Client: The target is a CRM domain-containing protein: MTDTTAVTLTPAEKKALKAQAHALDPVVLIGDKGLTPNVVKEIDMNLNAHGLIKVRVAGDDREARLEYAQAICDETGAALVQHIGKLLVLFRPKAEDSEKAKAKSRPKPKGPRQTKRQFASKA

The starting nanobody, numbered sequentially along its chain, is: QWQLVESGGGLVQAGGSLRLSCTASGFSIELNRMAWYRQTAGNEREWVAFIFIVGRANYAKSVKGRFTISRDNAKNTVYLQMNSLKPEDTAVYYCATNDLSGLPDSEIHWGQGTPVTVSS

Predicted starting complex, target first:
């Protein structure tokens, strides 16, 4: 178990990643059963392997798609590069690339995520 | 019928340690994000720690470095190891989870809570 820092992207990095993602095919589908644990694990494995991935979301539920994107980023520590149509573009540096980035020595402060608290207090 | 049962609370002196347990039934903790919250009298519940499906953990700033969340999937149990306890950590501690597959309408499931008192 590890406490990891979520990825933060500058506008320039985000623009470069959007351009790079254009040619990618989706590697994961979120189907009619939604964001299942197996889908979350599949996304995590693909982020480990590729760093930059596309995920396709089935169905027409835009609200669910936005919540999936947030939940995935919370779960994996990835950044959402782009949400376009039914596609989510996600980025997390691979472990070897993160070691190279350590030379900058500029970790972003990680604040607590409060989304579950709001729902928890309403339970 | 998802259920969560907390245990391990009690009275401890400042600087001491305590380990809370949360045993789940009706679902697998390995397949769901799990959290600890706490509540002091007159206040809203506040999150303390999360452990995510992929094994990442996040902590509230007030407990980071002192508390550790962990899980034992074979026992379907989540733990909160609380070290270097302060009187400010006095609260009722709750285990919580929600079903990601139910988004956007997923609900939070709560345990009944386990009280912790840290005396100075």
């Amino acid at each position: 178990m590890t406490d990891t820092t979520a990825v933060t992207l500058t506008p320039a990095e985000k623009k470069a990643l959007k351009a790079q993602a254009h040619a990618l095919d989706p590697v994961v589908l979120i189907g009619d059963k939604g964001l299942t644990p197996n889908v979350v694990k599949e996304i995590d494995m693909n982020l480990n392997a590729h760093g930059l991935i596309k995920v396709r979301v089935a169905g027409d539920d835009r609200e669910a798609r936005l919540e999936y994107a947030q939940a995935i980023c919370d779960e994996t520590g990835a950044a959402l590069v782009q949400h376009i149509g039914k596609l989510l573009v996600l980025f997390r540096p691979k472990a070897e690339d993160s070691e190279k980035a350590k030379a900058k020595s500029r970790p972003k402060p990680k604040g607590p995520r409060q989304t579950k608290r709001q729902f928890a207090s309403k339970a | 019928q998802w259920q969560l049962v907390e245990s391990g609370g009690g009275l401890v002196q400042a600087g001491g340690s305590l380990r809370l347990s949360c045993t789940a039934s009706g679902f697998s903790i390995e397949l769901n994000r799990m959290a600890w919250y706490r509540q002091t009298a007159g206040n809203e519940r506040e999150w303390v720690a999360f452990i995510f499906i992929v094994g990442r953990a996040n902590y509230a700033k007030s407990v980071k470095g002192r508390f550790t969340i962990s899980r034992d999937n074979a026992k379907n149990t989540v733990y909160l190891q609380m070290n270097s306890l302060k009187p400010e950590d006095t609260a009722v501690y709750y285990c919580a989870t929600n079903d990601l597959s139910g988004l956007p309408d997923s609900e939070i499931h709560w345990g009944q809570g386990t009280p912790v008192t840290v005396s100075s």

Consultant: All structures and effects here are computed predictions, and none is confirmed by experiment.

Client: What does the first trial, F52R, do?

Consultant: Predicted binding is much weaker. In the binder's CDR2, Phe52 rests against target Asp74 and Glu75. Arginine might seem suited to those acids, but the variant cannot be placed reliably on the target. The ring probably supplies packing that a flexible, charged chain cannot replace.

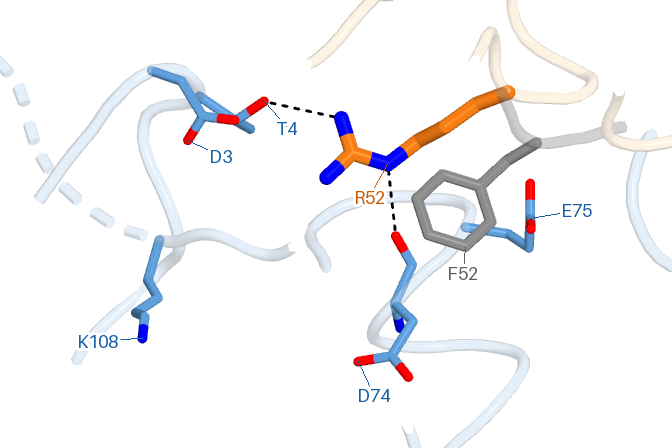
F52R, with the old side chain gray, the new one orange, and target residues including Asp74 and Glu75 blue. Each close-up shows one of several predicted models, with close polar atoms joined by dashes; the text goes by what most predictions agree on, which may be fewer bonds.

Client: And L31D, in CDR1?

Consultant: It is predicted to strengthen binding greatly. Leu31 touches target Pro37. Aspartate keeps that contact and adds a salt bridge to target Lys41, which likely outweighs binder Ile53 leaving Pro37 as the pose shifts. This variant becomes the current lead.

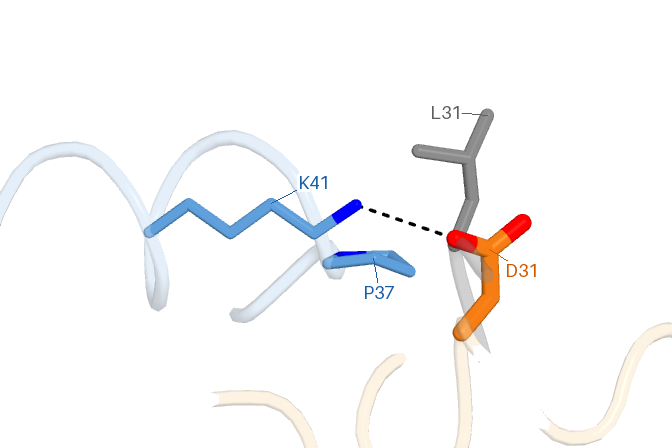
L31D beside target Pro37 and Lys41.

Client: What about L100A, in CDR3?

Consultant: Predicted binding is far weaker than the current lead's. Leu100 lies against target Leu35 and Glu75, while the alanine variant has no dependable pose. A methyl group is presumably too small to fill that space.

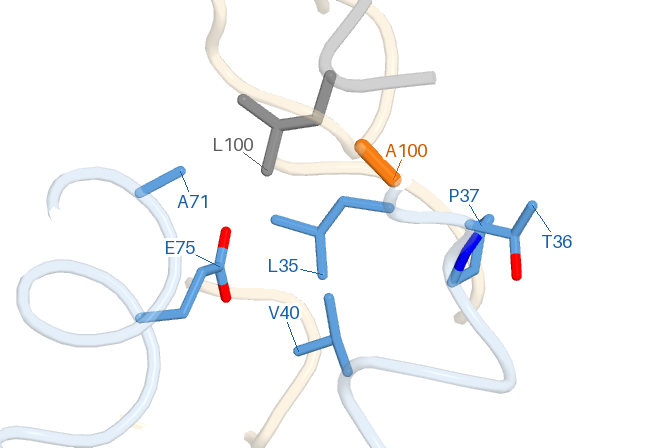
L100A with target Leu35, Ala71 and Glu75.

Client: How does F52T fare?

Consultant: It is predicted to destabilize the complex severely. Threonine touches target Glu75 and hydrogen-bonds to its backbone, but loses the ring's contact with Asp74. The binder shifts, and its Arg56 trades backbone bonds to target Asp74 and Glu75 for one to Thr76, ending up near the like charge of target Arg92. The new bonds apparently cannot compensate.

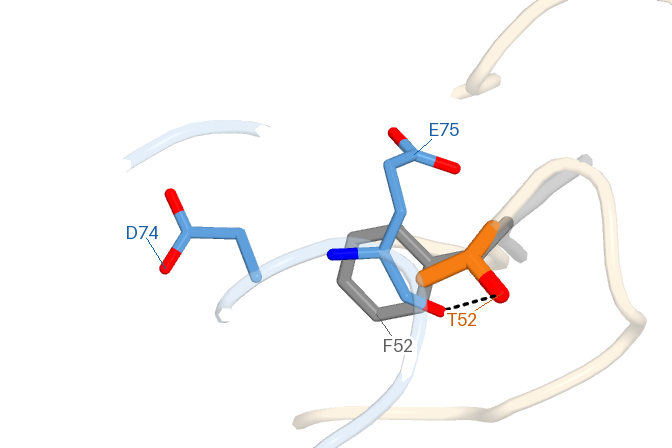
F52T next to target Asp74 and Glu75.

Client: What happens with S101I?

Consultant: Predicted binding is weaker. Ser101 sits against target Thr36, whereas isoleucine finds no lasting partner. Binder Ile53, Leu100 and Pro104 each lose a contact too, suggesting that the bulkier residue disturbs how the loops settle.

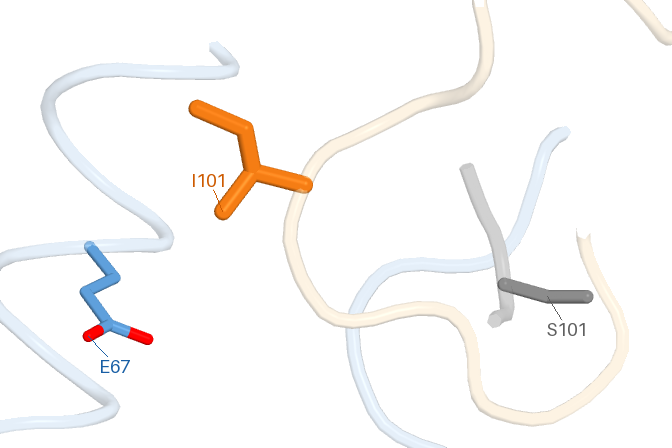
S101I near target Glu67, with the old binder overlaid on the new pose.

Client: And P104R?

Consultant: This mutation is predicted to weaken binding. Pro104 fits against Ala64 and Glu67 on a target helix. Arginine forms a salt bridge with Glu67 but gives up Ala64, and in the shifted pose binder Leu103 leaves target Tyr68. Proline's compact shape seems worth more here than a charge pair.

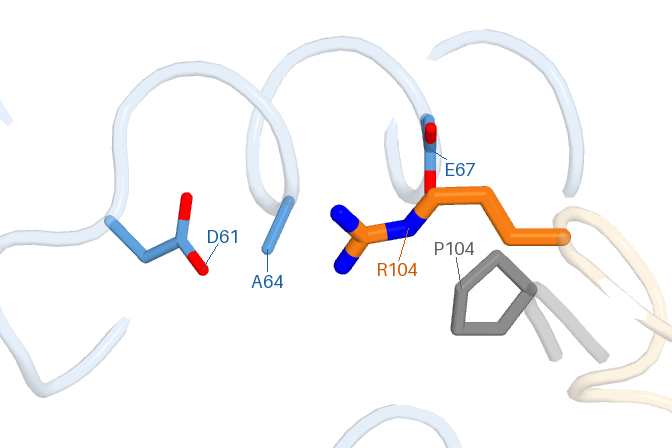
P104R with target Asp61, Ala64 and Glu67, the old binder overlaid on the new pose.

Client: What does S101D do?

Consultant: It is predicted to destabilize the complex. Serine's contact with target Thr36 disappears, aspartate gains no steady replacement, and the binder adopts a different pose. Since both a nonpolar and an acidic substitute do worse, serine's small size may be what matters.

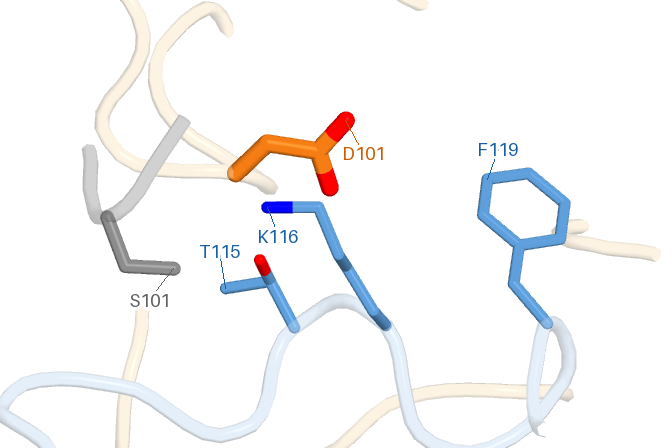
S101D with target Thr115, Lys116 and Phe119, the old binder overlaid on the new pose.

Client: How about L100I?

Consultant: Predicted binding is much weaker. Isoleucine keeps target Glu75 but loses Leu35. As the pose moves, binder Ile53, Leu103 and Pro104 part from target Val40, Tyr68 and Ala64, respectively. The two side chains are the same size, so the site appears to need leucine's shape as well as its bulk.

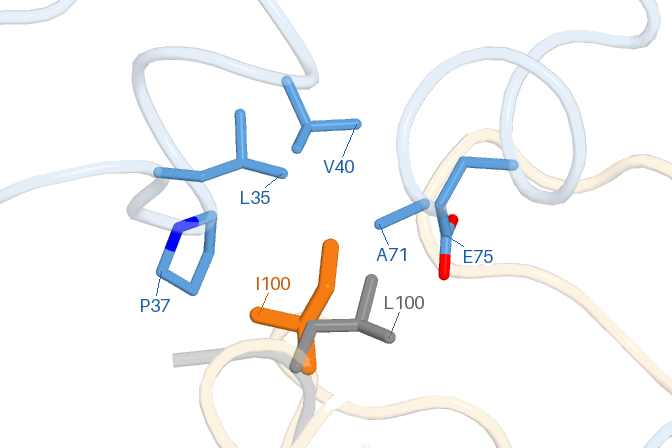
L100I among target Leu35, Val40, Ala71 and Glu75.

Client: What comes of P104G?

Consultant: It is predicted to weaken binding sharply. Glycine holds neither target Ala64 nor Glu67, and the pose shifts. Removing the proline ring takes away a packing surface and probably loosens CDR3.

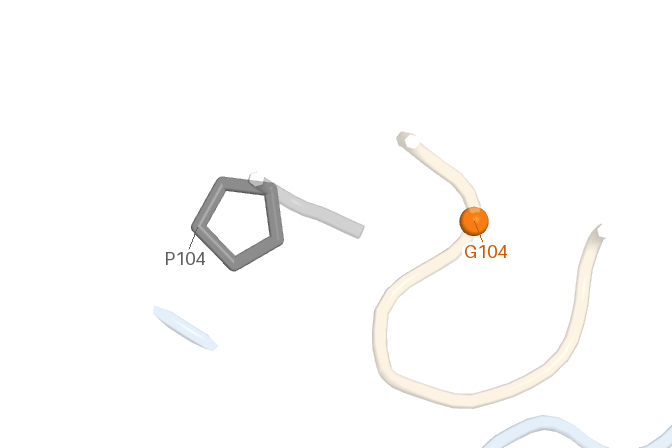
P104G, with the old binder overlaid on the new pose and no target residue near enough to draw.

Client: And N58Y, in CDR2?

Consultant: Predicted binding is far weaker. Asn58 only grazes target Thr4 and Pro109, yet with tyrosine no trustworthy pose emerges. The ring might crowd this spot, but such slight contacts don't explain so large an effect.

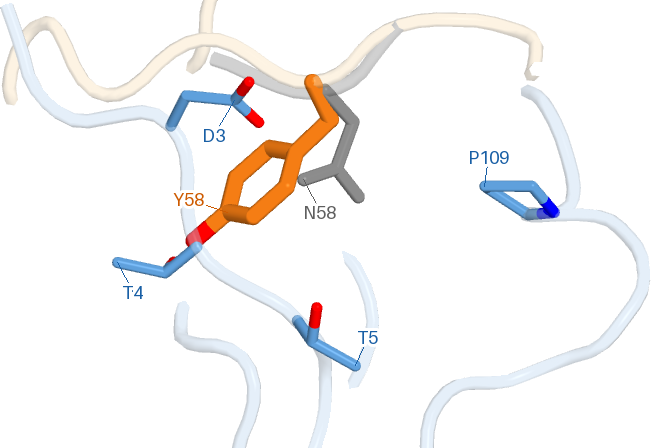
N58Y overlaid on the earlier design's pose, near target Asp3, Thr4, Thr5 and Pro109.

Client: What about N98Y, in CDR3?

Consultant: Weaker binding is predicted. Asn98 has no consistent target partner. Tyrosine reaches target Phe119, but the pose shifts and binder Ile53 loses target Val40. The aromatic contact may come at the expense of fit elsewhere.

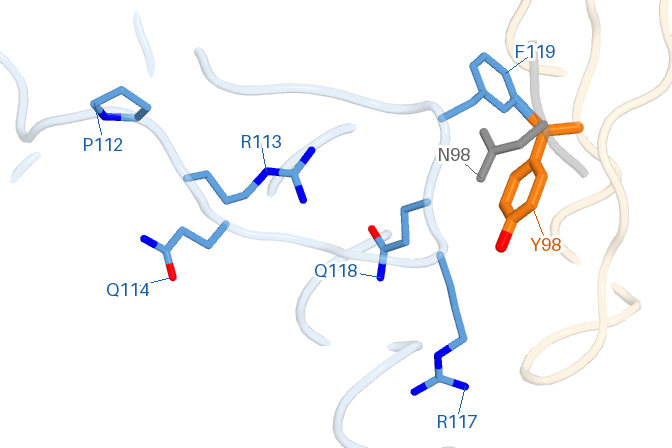
N98Y with target Arg117, Gln118 and Phe119.

Client: How does F52W compare with the current lead?

Consultant: Its predicted binding is much weaker. Tryptophan still covers target Asp74 and Glu75, but the binder moves. Although CDR2 gains hydrogen bonds to target Thr4, binder Ile53, Leu100 and Pro104 lose target Val40, Glu75 and Ala64, respectively. The larger ring seems to unseat the surrounding interface.

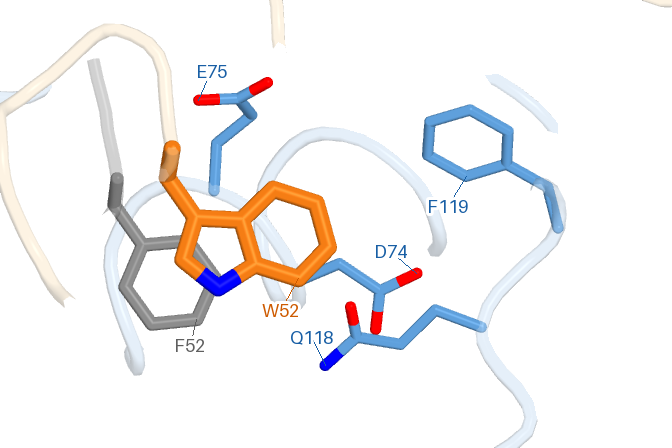
F52W with target Asp74, Glu75, Gln118 and Phe119.

Client: What does N98R do?

Consultant: It is predicted to stabilize the complex. Where asparagine has no steady contact, arginine just brushes target Glu67, and binder Leu100 gains packing against target Ala71. Attraction to this acidic helix, which neutral tyrosine would lack, is a plausible reason. The current lead is now L31D/N98R.

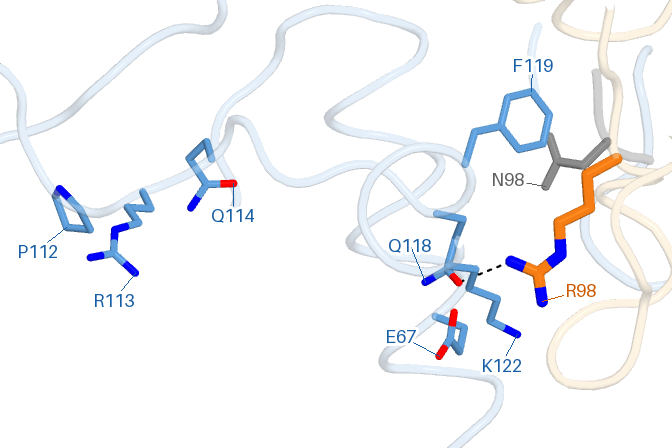
N98R with target Glu67, Phe119 and Lys122.

Client: And A57I?

Consultant: Predicted binding is stronger. Ala57 has no persistent contact in the current lead, whereas isoleucine reaches target Met1. Binder Arg56 gains target Thr4 but loses its bond to the Glu75 backbone, and binder Arg33 loses a salt bridge to target Asp74. The added nonpolar packing apparently outweighs those losses, and A57I joins the current lead.

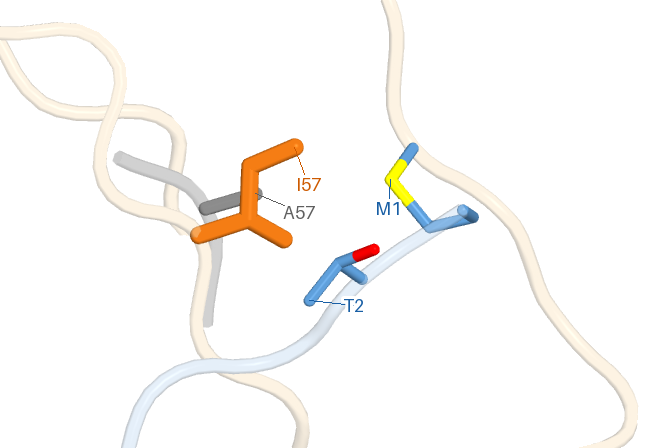
A57I beside target Met1 and Thr2.

Client: What does P104G do in this background?

Consultant: It is again predicted to weaken binding greatly. Proline's packing against target Glu63, Ala64 and Glu67 gives way to a hydrogen bond from the glycine backbone to Glu67. The pose shifts, and binder Arg33 loses its hold on target Ala71 and Glu75. Proline may therefore help position residues well beyond its own loop.

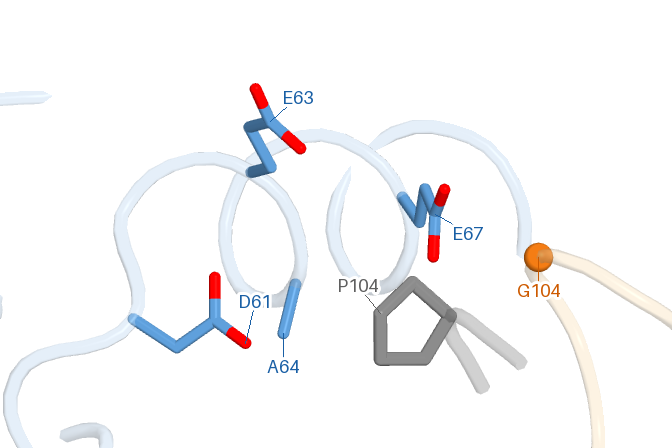
P104G with target Asp61, Glu63, Ala64 and Glu67.

Client: And F52K?

Consultant: Much weaker binding is predicted. Lysine still touches target Asp74 and Glu75 and adds a hydrogen bond to the Asp74 backbone. However, the shifted pose brings binder Arg56 near target Arg92, and binder Arg33 loses its bond to target Ala71 and its packing against Glu75. As with the other substitutions here, phenylalanine's particular shape seems hard to replace.

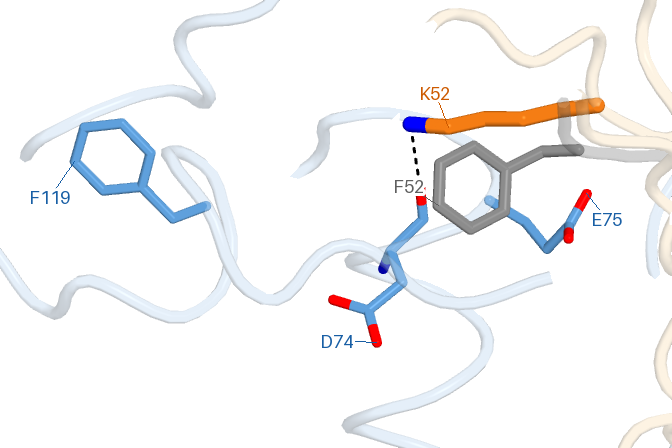
F52K with target Asp74, Glu75 and Phe119.

Client: Which design comes out best overall?

Consultant: L31D/A57I/N98R, whose predicted binding is far stronger than the starting design's. Its interface is modelled with confidence, and its Arg98 now forms a salt bridge with target Glu67. The sequence is: QWQLVESGGGLVQAGGSLRLSCTASGFSIEDNRMAWYRQTAGNEREWVAFIFIVGRINYAKSVKGRFTISRDNAKNTVYLQMNSLKPEDTAVYYCATRDLSGLPDSEIHWGQGTPVTVSS

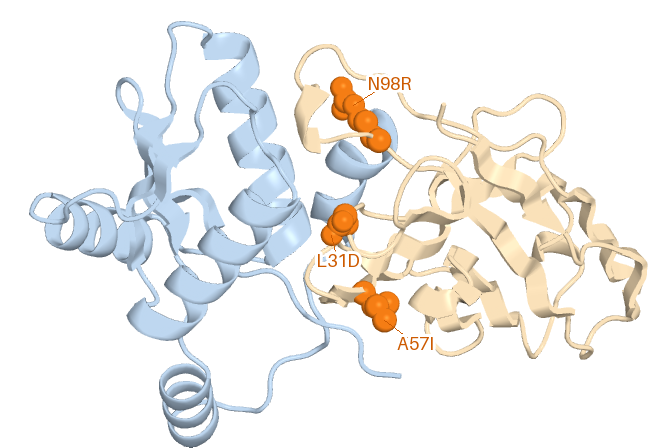
The whole final complex, with the target pale blue, the binder pale orange and the L31D/A57I/N98R side chains as orange spheres.

Client: So what does this target want from a binder?

Consultant: The predictions favor closely fitted packing along the target's acidic helix, from Glu63 to Glu75. That means binder Phe52 over target Asp74 and Glu75, binder Leu100 among target Leu35, Ala71 and Glu75, and binder Leu103 and Pro104 around target Glu67. Binder Ile53 links that helix to target Val40 and Lys41, while the small binder Ser101 fits beside target Leu35 and Thr36.

Around this core, they favor complementary charges: binder Asp31 for target Lys41, and binder Arg33 and Arg98 for target Glu75 and Glu67. A nonpolar isoleucine at binder position 57 suits target Met1.

They disfavor replacing Phe52, shortening or rebranching Leu100, enlarging Ser101, removing the Pro104 ring, and putting tyrosine at 58 or 98. In these predictions, a new salt bridge or hydrogen bond does not make up for disturbing the core packing.